This site poses a mixed chemical problem: its helices expose nonpolar side chains beside lysines and glutamates, so a binder must cover greasy surface while accommodating charged groups. The target is a DUF721 domain-containing protein from a Bacteroidota bacterium, possibly a single domain of it, and the binder is an antibody Fv. All structures and outcomes here are computed, and none has been tested by experiment.

Target: MSDIKPLGKVLEDLLQMYRLKSKVNEVNLTRDWEAIVGPLIAKKTEKIVLKNGVLHITISSAPLKQELRYSKDQILSLIEERFGKGYVTGLEVH

Starting design: VH: EVQLQESGPSLVKPSQTLSLTCSVTGDSITEIYWSWIRKFPGNKLEYMGYISKSGFKSYHPSLKSRISITRDTSKNQYYLQLNSVTTEDTATYYCARWDSDYWGQGTSVTVSS VL: DIVLTQSPATLSVTPGDSVSLSCRASQSVDDDLHWYQQKSHESPRLLIKYASERASGIPSRFSGSGSGTDFTLSINSVETEDFGMYFCQQIDSLASTFGGGTKLEIK

Predicted starting complex, target first:
């Protein structure tokens, strides 16, 4: 049995699956972002990226960045309620 | 068509909690964003906060320690709670859709002993 | 807090006149400024959102302009139904504030 060949393919298939799932999760989070945080924060959101389970949000307004940082737990809770546990593991505001 | 109606006490004593209800008809409160705004004597308006479609609550920082906005989707109502009121909280309170294109009639609240 | 200064405090006009109302912010609010009308014994009514976007159902005689710190609400050919209070609101932050208002009254 060629353990190196089957193991290498299994690892590549697993990585591909994680990449696809992360992309789908990012698309869903982007689509629903305004519904989650409201139109004021959404209007000021320049970029939404999901990397390594962490949602990265780029905000054009300095006061809103700080409010989002203080509201991290509320936002993560709403994401979990909407999409399920483990959908994101953290939130970073830039 | 969307209609909003505020209800609650017209007189509240200092240090008590002001509790107001906004009843919404013609739209589901889970499909829109909802806010509270108040107008003081002398025509000064103050934005108080909102609740998003998902239930995210955002409050004006000056009120953050004493304000709570909640909702009951089964009754199609959302609520304002303002703790530890003083005479300076005397105002007409409005519920409004987030983009403020629909407002309730307003309810006058006096804080007095 | 961001202070919004509205001028003039009172503007007396005859129906048919065209007017401009000013709102100045103490710091830049980009285009995050709304305009409202409030008539006596009525609730406020949204006229203009994001400095220049007319709200649904608002007559074309109302228009908004400006960005940053200086904003203008223009009413072309004032009608008798337009008299009342006008307020600006900034929504650049969660510490949203309103201006003190301009009263538009009949001369």
């Amino acid at each position: 049995m060629s353990d190196i060949k089957p193991l290498g393919k299994v690892l590549e298939d697993l990585l591909q699956m994680y990449r696809l799932k992360s992309k789908v999760n990012e698309v869903n989070l982007t689509r629903d972002w305004e519904a989650i945080v409201g139109p004021l924060i959404a209007k000021k959101t320049e970029k939404i990226v999901l990397k390594n389970g962490v949602l990265h949000i780029t905000i054009s307004s300095a006061p809103l960045k700080q409010e989002l940082r203080y509201s991290k737990d509320q936002i993560l809770s709403l994401i979990e309620e909407r999409f399920g546990k483990g959908y994101v593991t953290g939130l970073e505001v830039h | 068509e969307v209609q909003l109606q505020e209800s609650g006490p017209s007189l509240v004593k200092p240090s008590q909690t002001l509790s107001l209800t906004c009843s919404v008809t013609g739209d589901s409160i889970t499909e829109i964003y909802w806010s509270w705004i108040r107008k003081f004597p002398g025509n000064k308006l103050e934005y108080m906060g909102y609740i998003s479609k998902s239930g995210f609550k955002s409050y004006h920082p000056s009120l953050k320690s004493r304000i709570s906005i909640t909702r009951d989707t089964s009754k199609n109502q959302y609520y304002l709670q303002l703790n530890s009121v003083t005479t300076e909280d005397t105002a007409t309170y409005y519920c409004a859709r987030w983009d403020s294109d629909y407002w309730g009639q307003g309810t006058s609240v006096t804080v007095s002993s | 807090d961001i202070v919004l200064t509205q001028s003039p405090a009172t503007l007396s006009v005859t129906p048919g006149d065209s007017v401009s109302l000013s709102c100045r912010a103490s710091q830049s609010v980009d285009d995050d400024l709304h305009w409202y009308q409030q008539k006596s014994h009525e609730s406020p009514r949204l006229l203009i959102k994001y400095a220049s976007e007319r709200a649904s159902g608002i007559p074309s005689r109302f228009s908004g302009s400006g960005s940053g710190t200086d904003f203008t609400l223009s009413i072309n050919s004032v009608e008798t139904e337009d008299f009342g209070m006008y307020f600006c609101q900034q929504i650049d932050s969660l510490a949203s504030t309103f201006g003190g208002g301009t009263k538009l009254e009949i001369k």

Binder residues carry H: or L: for the heavy or light chain, and target residues have no prefix. Numbering runs sequentially along each chain rather than by an antibody scheme.

## Mutant 1

H:Lys53, which rests against Ala35 from CDR-H2, changes to Asp. The binder is predicted to hold the target far less firmly than the starting design does. No reliable pose emerges, and one lost contact hardly explains so large a drop.

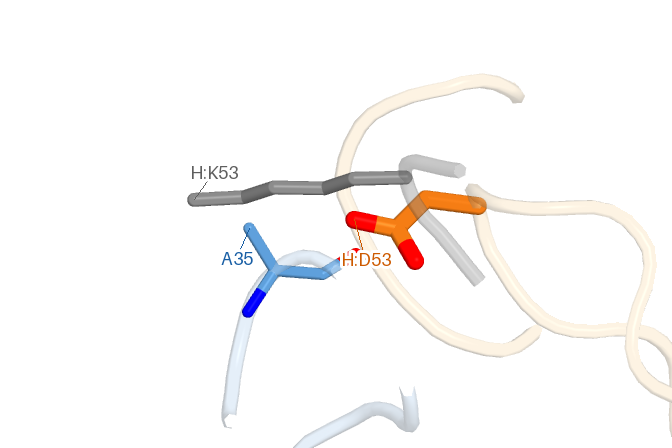
H:Lys53 to Asp beside Ala35, with the old side chain gray, the new one orange and target residues blue. Only one of the repeated predictions is pictured each time, with dashes for its possible hydrogen bonds; the text goes by what most predictions agree on, which may be fewer bonds.

## Mutant 2

H:Tyr33 changes to Phe and H:Lys53 to Arg. The tyrosine hydrogen-bonds to the Glu34 backbone and lies against Glu34, Gly38 and Pro39; the lysine touches Ala35. The predicted effect on binding is strongly detrimental. The pose is uncertain, and either the missing hydroxyl or the bulkier cation could be responsible.

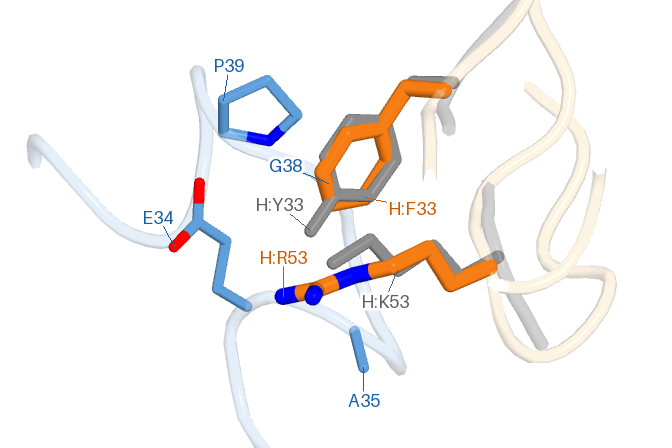
H:Tyr33 to Phe and H:Lys53 to Arg, with Glu34, Ala35, Gly38 and Pro39.

## Mutant 3

H:Lys53, beside Ala35, and H:Trp98, which covers Pro39 and Leu40 from CDR-H3, both change to Phe. The computed consequence for complex formation is a large loss. No dependable pose results. A smaller ring may cover the nonpolar patch poorly, though position 53 could equally be the cause.

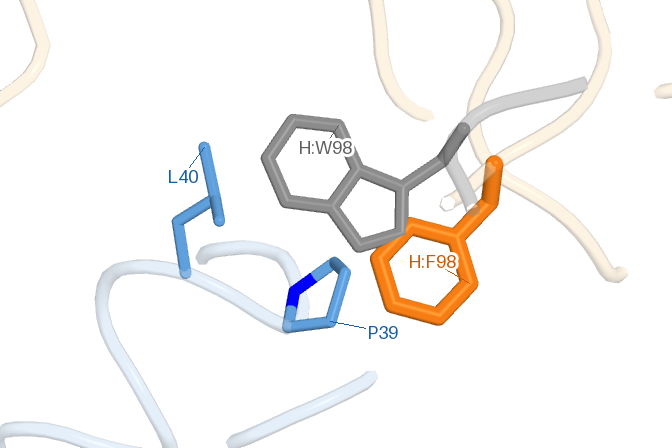
H:Trp98 to Phe, with Pro39 and Leu40.

## Mutant 4

H:Phe56 changes to Met and H:Trp98 to Arg. The phenylalanine nestles among Val37, Ile41, Ser71, Gln74, Ile75 and Leu78, while the tryptophan covers Pro39 and Leu40. Predicted binding moves downward. The complex cannot be modelled confidently, perhaps because flexible chains, one charged, replace rigid rings on largely nonpolar surfaces.

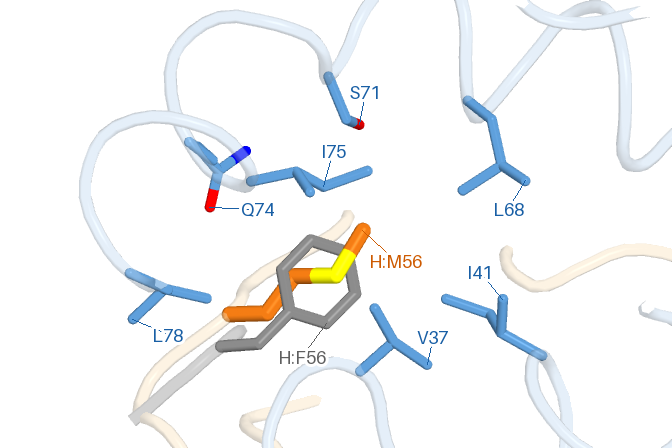
H:Phe56 to Met, with Val37, Ile41, Leu68, Ser71, Gln74, Ile75 and Leu78.

## Mutant 5

H:Ser52, which hydrogen-bonds to the backbone of Ala35 and Ile36, changes to Gly. The expected affinity trails that of the starting design, still the best design so far. The pose is unresolved; glycine removes the hydroxyl and may also loosen CDR-H2.

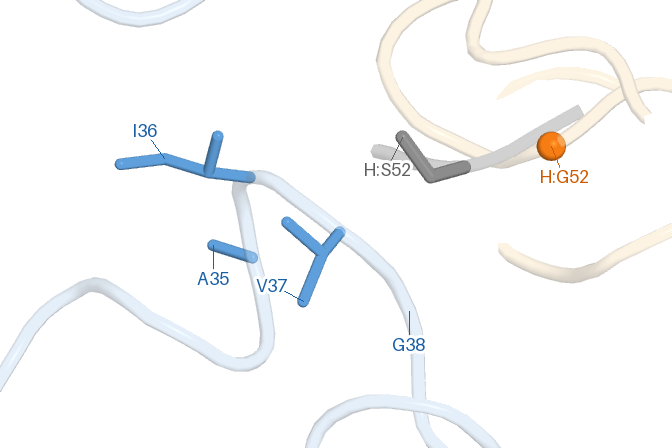
H:Ser52 to Gly, with Ala35, Ile36, Val37 and Gly38.

## Mutant 6

H:Lys53, against Ala35, changes to Arg, and H:Gly55, which grazes Gln74 and Leu78, to Phe. The binder is predicted to hold the target less firmly. No convincing pose appears. The loop may need glycine's backbone freedom, but the arginine's share is unknown.

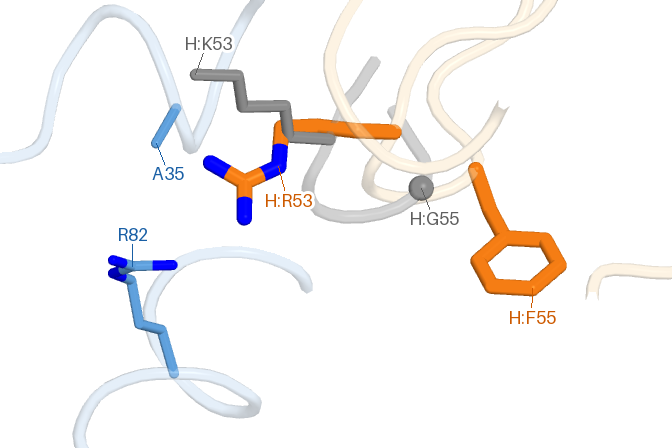
H:Lys53 to Arg and H:Gly55 to Phe, with Ala35 and Arg82.

## Mutant 7

H:Ser54 changes to Ala and H:Lys57 to Thr. The serine touches Ile36 and hydrogen-bonds to Arg82 and the Ala35 backbone; the lysine's backbone bonds to Gln74. The predicted effect on binding is favorable, and both changes are carried forward.

H:Ala54 keeps the Ile36 contact and the backbone-to-backbone bond with Ala35, giving up the hydroxyl's bonds. H:Thr57 keeps its backbone bond and adds a side-chain bond to Gln74. That addition may outweigh the losses, although neither change is tested alone.

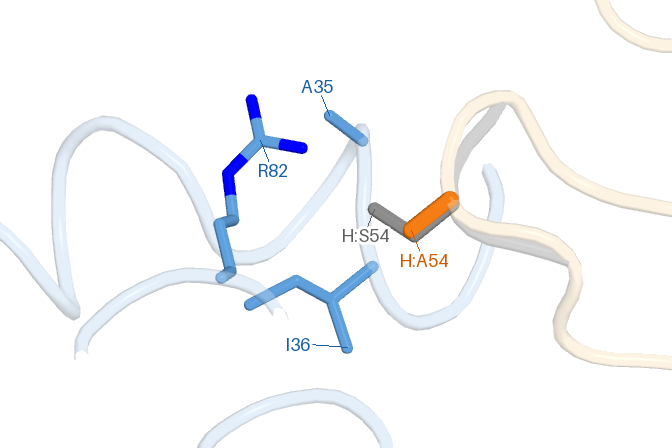
H:Ser54 to Ala, with Ala35, Ile36 and Arg82.

## Mutant 8

H:Gly55, at the edge of Gln74 and Leu78, changes to Tyr, and H:Phe56, seated between Val37, Ile41 and the helix bearing Ile75, to Ile. Complex formation suffers a large computed loss against the best design so far. No trustworthy pose is found. Tyrosine may strain the loop, or branched isoleucine may fill the ring's place poorly.

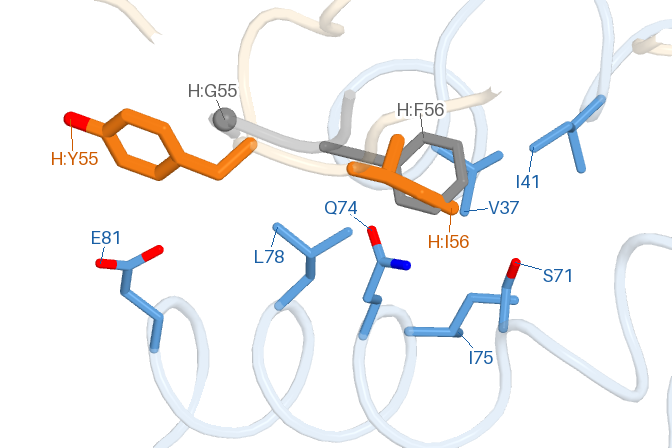
H:Gly55 to Tyr and H:Phe56 to Ile, with Val37, Ile41, Gln74, Ile75, Leu78 and Glu81.

## Mutant 9

H:Tyr50, which hydrogen-bonds to the Val37 backbone, changes to Leu. Predicted binding moves upward, and this mutant becomes the best design so far.

The leucine makes no lasting target contact. Instead H:Tyr33 takes over the Val37 bond, H:Glu31 meets Ala35 and H:Ile32 meets Pro39, while H:Ser52 loses its bonds to Ala35 and Ile36 and H:Lys53 leaves Ala35. The smaller side chain probably lets CDR-H1 settle against the target.

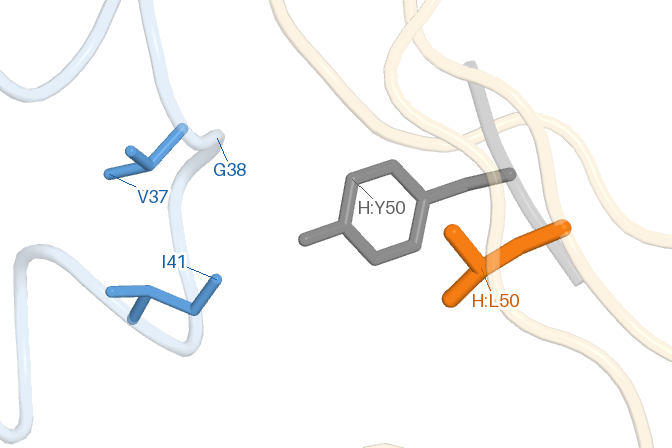
H:Tyr50 to Leu, with Val37, Gly38 and Ile41.

## Mutant 10

L:Asp30, now only brushing Lys44, changes to Leu, and L:Leu94 to Ile. L:Leu94 contacts Leu40, Ile41, Leu64 and Glu67, and its backbone bonds to Glu67. The expected affinity falls far below that of the best design so far. The pose is undetermined. Removing an acid near Lys44 or moving the branch point of a fitted side chain could each be costly.

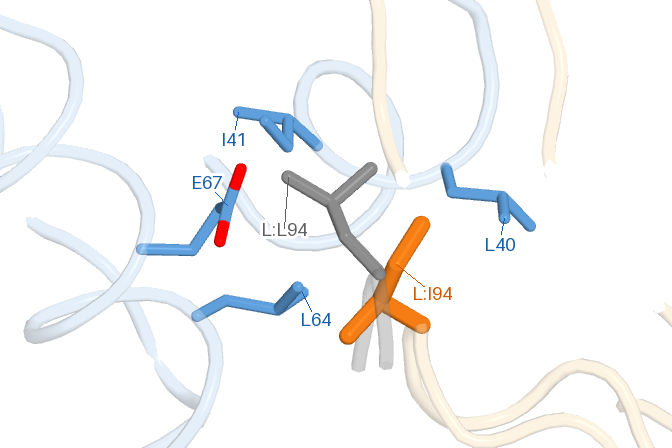
L:Leu94 to Ile, with Leu40, Ile41, Leu64 and Glu67.

## Mutant 11

H:Tyr33, which bonds to the Val37 backbone and lies along Val37, Gly38, Pro39 and Leu40, changes to Asp. The binder is predicted to hold the target far less firmly.

The aspartate only skims Gly38 to Leu40, and the pose shifts: H:Lys53 engages Ala35 to Val37, H:Glu31 leaves Ala35, and H:Phe56 leaves Gln74 and Leu78. A short carboxylate presumably replaces neither the ring's surface nor the hydroxyl's hydrogen-bond donation.

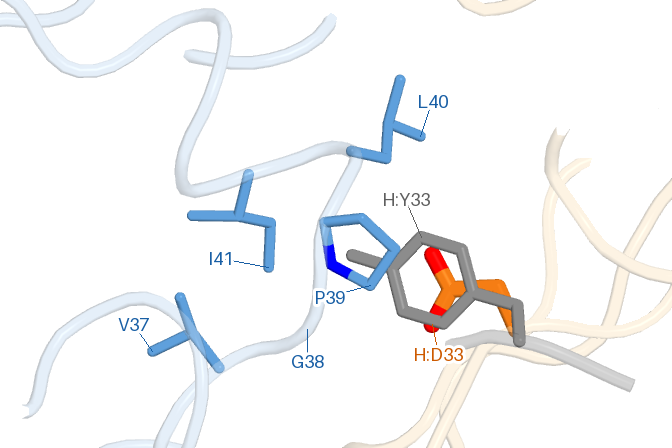
H:Tyr33 to Asp, with Val37, Gly38, Pro39, Leu40 and Ile41.

## Mutant 12

In CDR-L3, L:Asp92 changes to Ser and L:Ser93 to Thr. The aspartate forms a salt bridge with Lys44 and hydrogen bonds with Ser61; the serine touches Pro63. The predicted effect on binding is favorable, and both changes join the best design so far.

L:Ser92 only grazes Leu40, Lys44, Ser61 and Leu64, while L:Thr93 stays on Pro63. The contacts do not explain the gain. Threonine's methyl may suit the proline, or removing a charge near two leucines may help.

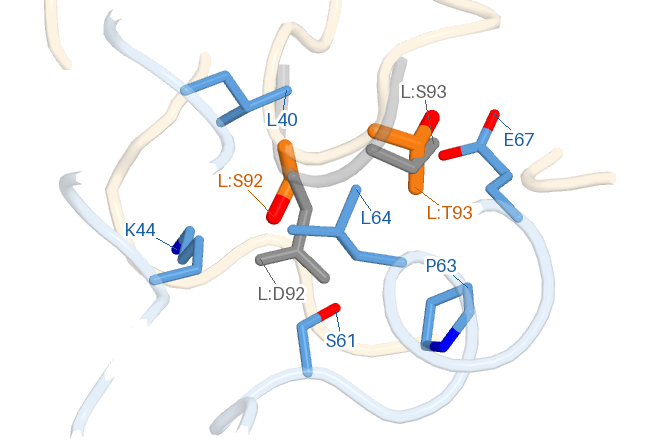
L:Asp92 to Ser and L:Ser93 to Thr, with Leu40, Lys44, Ser61, Pro63, Leu64 and Glu67.

## Mutant 13

H:Tyr33, bonded to Val37 and spanning Val37 to Leu40, changes to Asp, and H:Trp98, over Pro39 and Leu40, to Tyr. The computed consequence for complex formation is a large loss.

H:Asp33 keeps only Pro39, and H:Tyr98 only Leu40. L:Ser92 gains a backbone bond to Ser61, but H:Glu31 loses Ala35, H:Phe56 loses Ile41 and H:Thr57 loses its side-chain bond to Gln74. Given mutant 11, the aspartate may suffice to explain the drop.

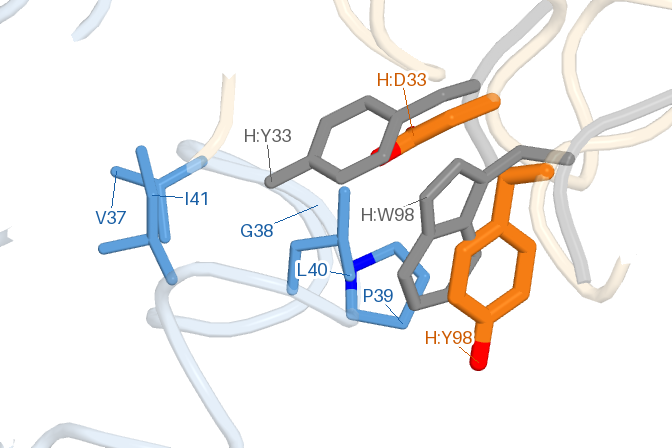
H:Tyr33 to Asp and H:Trp98 to Tyr, with Val37, Gly38, Pro39, Leu40 and Ile41.

## Mutant 14

H:Ile32, against Pro39, changes to Gly, and H:Leu50, which makes no lasting target contact, returns to Tyr. Predicted binding moves in neither direction appreciably, and the changes are not kept.

H:Gly32 loses Pro39, while H:Tyr50 touches Val37 and Gly38 and reclaims the Val37 backbone bond. H:Tyr33 moves from Val37 to Glu34 and Ala35, H:Ser52 bonds to Ala35 again, and H:Glu31 leaves it. The two tyrosines appear to be alternative partners for Val37.

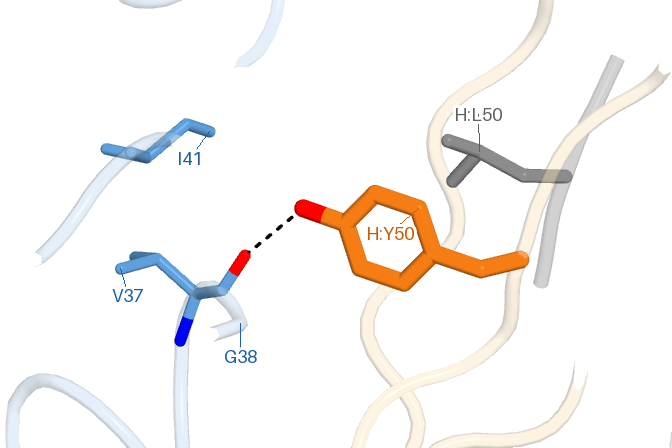
H:Leu50 to Tyr, with Val37, Gly38 and Ile41.

## Mutant 15

H:Tyr33, the Val37 backbone's partner, changes to Phe, and L:Tyr50, which brushes Lys43, to Asp. The expected affinity trails that of the best design so far by a wide margin.

H:Phe33 keeps Gly38 and Pro39 but loses Val37 and Leu40, and L:Asp50 forms no stable contact. The missing hydroxyl is a likely cause, though it is not isolated here.

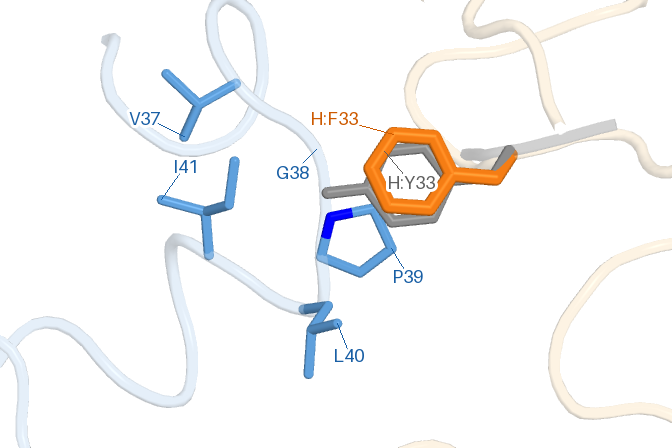
H:Tyr33 to Phe, with Val37, Gly38, Pro39, Leu40 and Ile41.

## Mutant 16

H:Tyr33, still bonded to Val37 and covering Val37 to Leu40, changes to Asp alone, now with the new CDR-L3 in place. The binder is predicted to hold the target far less firmly.

H:Asp33 touches only Pro39, H:Glu31 loses Ala35, and H:Phe56 loses Ile41 and Ile75. The tyrosine seems to steady neighboring contacts as well as making its own.

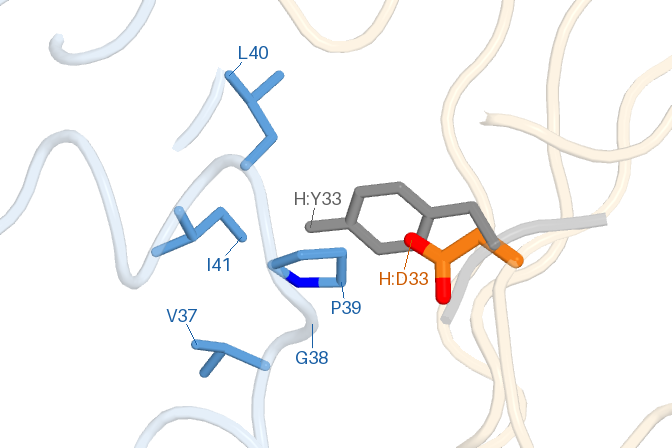
H:Tyr33 to Asp, with Val37, Gly38, Pro39, Leu40 and Ile41.

## Mutant 17

L:Asp30, here in a salt bridge with Lys44, changes to Glu. The predicted effect on binding is about neutral, and aspartate stays. Glutamate makes the same bridge, suggesting that the flexible lysine accommodates either length.

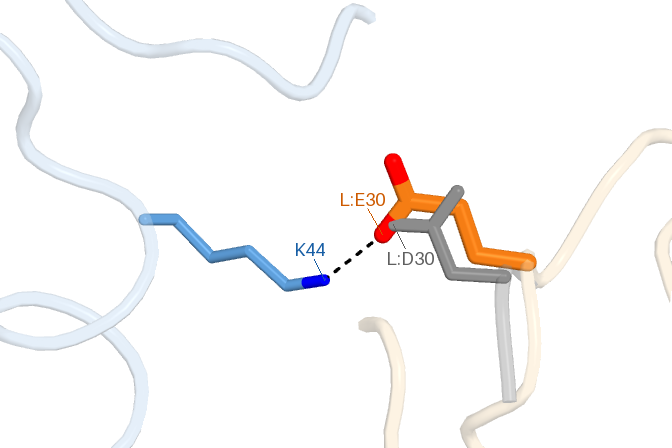
L:Asp30 to Glu, with Lys44.

## Mutant 18

H:Glu31, against Ala35, changes to Asp, and H:Phe56, among Ile41, Ser71, Gln74, Ile75 and Leu78, to Ser. Complex formation shows a large computed loss. No reliable pose is obtained. Serine probably leaves the hydrophobic groove unfilled, though the shorter acid may contribute.

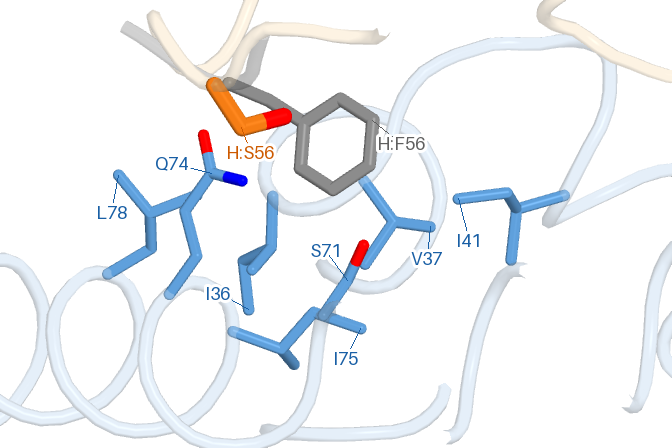
H:Phe56 to Ser, overlaid on the earlier design's pose, with Ile36, Val37, Ile41, Ser71, Gln74, Ile75 and Leu78.

## The overall best design

Mutant 12 is the overall best, carrying H:Tyr50 to Leu, H:Ser54 to Ala, H:Lys57 to Thr, L:Asp92 to Ser and L:Ser93 to Thr. Its interface is modelled with confidence, and its predicted binding far exceeds the starting design's.

Final design: VH: EVQLQESGPSLVKPSQTLSLTCSVTGDSITEIYWSWIRKFPGNKLEYMGLISKAGFTSYHPSLKSRISITRDTSKNQYYLQLNSVTTEDTATYYCARWDSDYWGQGTSVTVSS VL: DIVLTQSPATLSVTPGDSVSLSCRASQSVDDDLHWYQQKSHESPRLLIKYASERASGIPSRFSGSGSGTDFTLSINSVETEDFGMYFCQQISTLASTFGGGTKLEIK

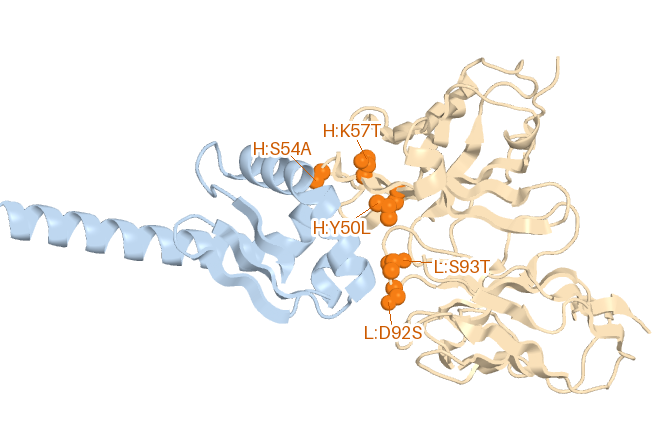
The final complex, with the target pale blue, the binder pale orange and the changed side chains as orange spheres.

## What the target wants

The predictions favor nonpolar cover at the center of the site: H:Tyr33 along Val37 to Leu40, with its hydroxyl on the Val37 backbone; H:Trp98 over Pro39 and Leu40; H:Phe56 among Ile41, Ile75 and Leu78; and L:Leu94 against Leu40, Ile41 and Leu64. Only H:Tyr33 among these is changed alone, so the evidence for the others is weaker.

Around this core they favor acids at L:30 and L:32 facing Lys44 and, for L:32, Lys43. Leucine at H:50 appears to make room for CDR-H1. Alanine at H:54 is favored jointly with a threonine at H:57 that bonds to Gln74, as is serine at L:92 with a threonine at L:93 against Pro63.

They disfavor aspartate at H:33 or H:53 and, in the starting pose, glycine at H:52. On the evidence of paired changes only, they also argue against rings at H:55 and against replacing the aromatic side chains of the core.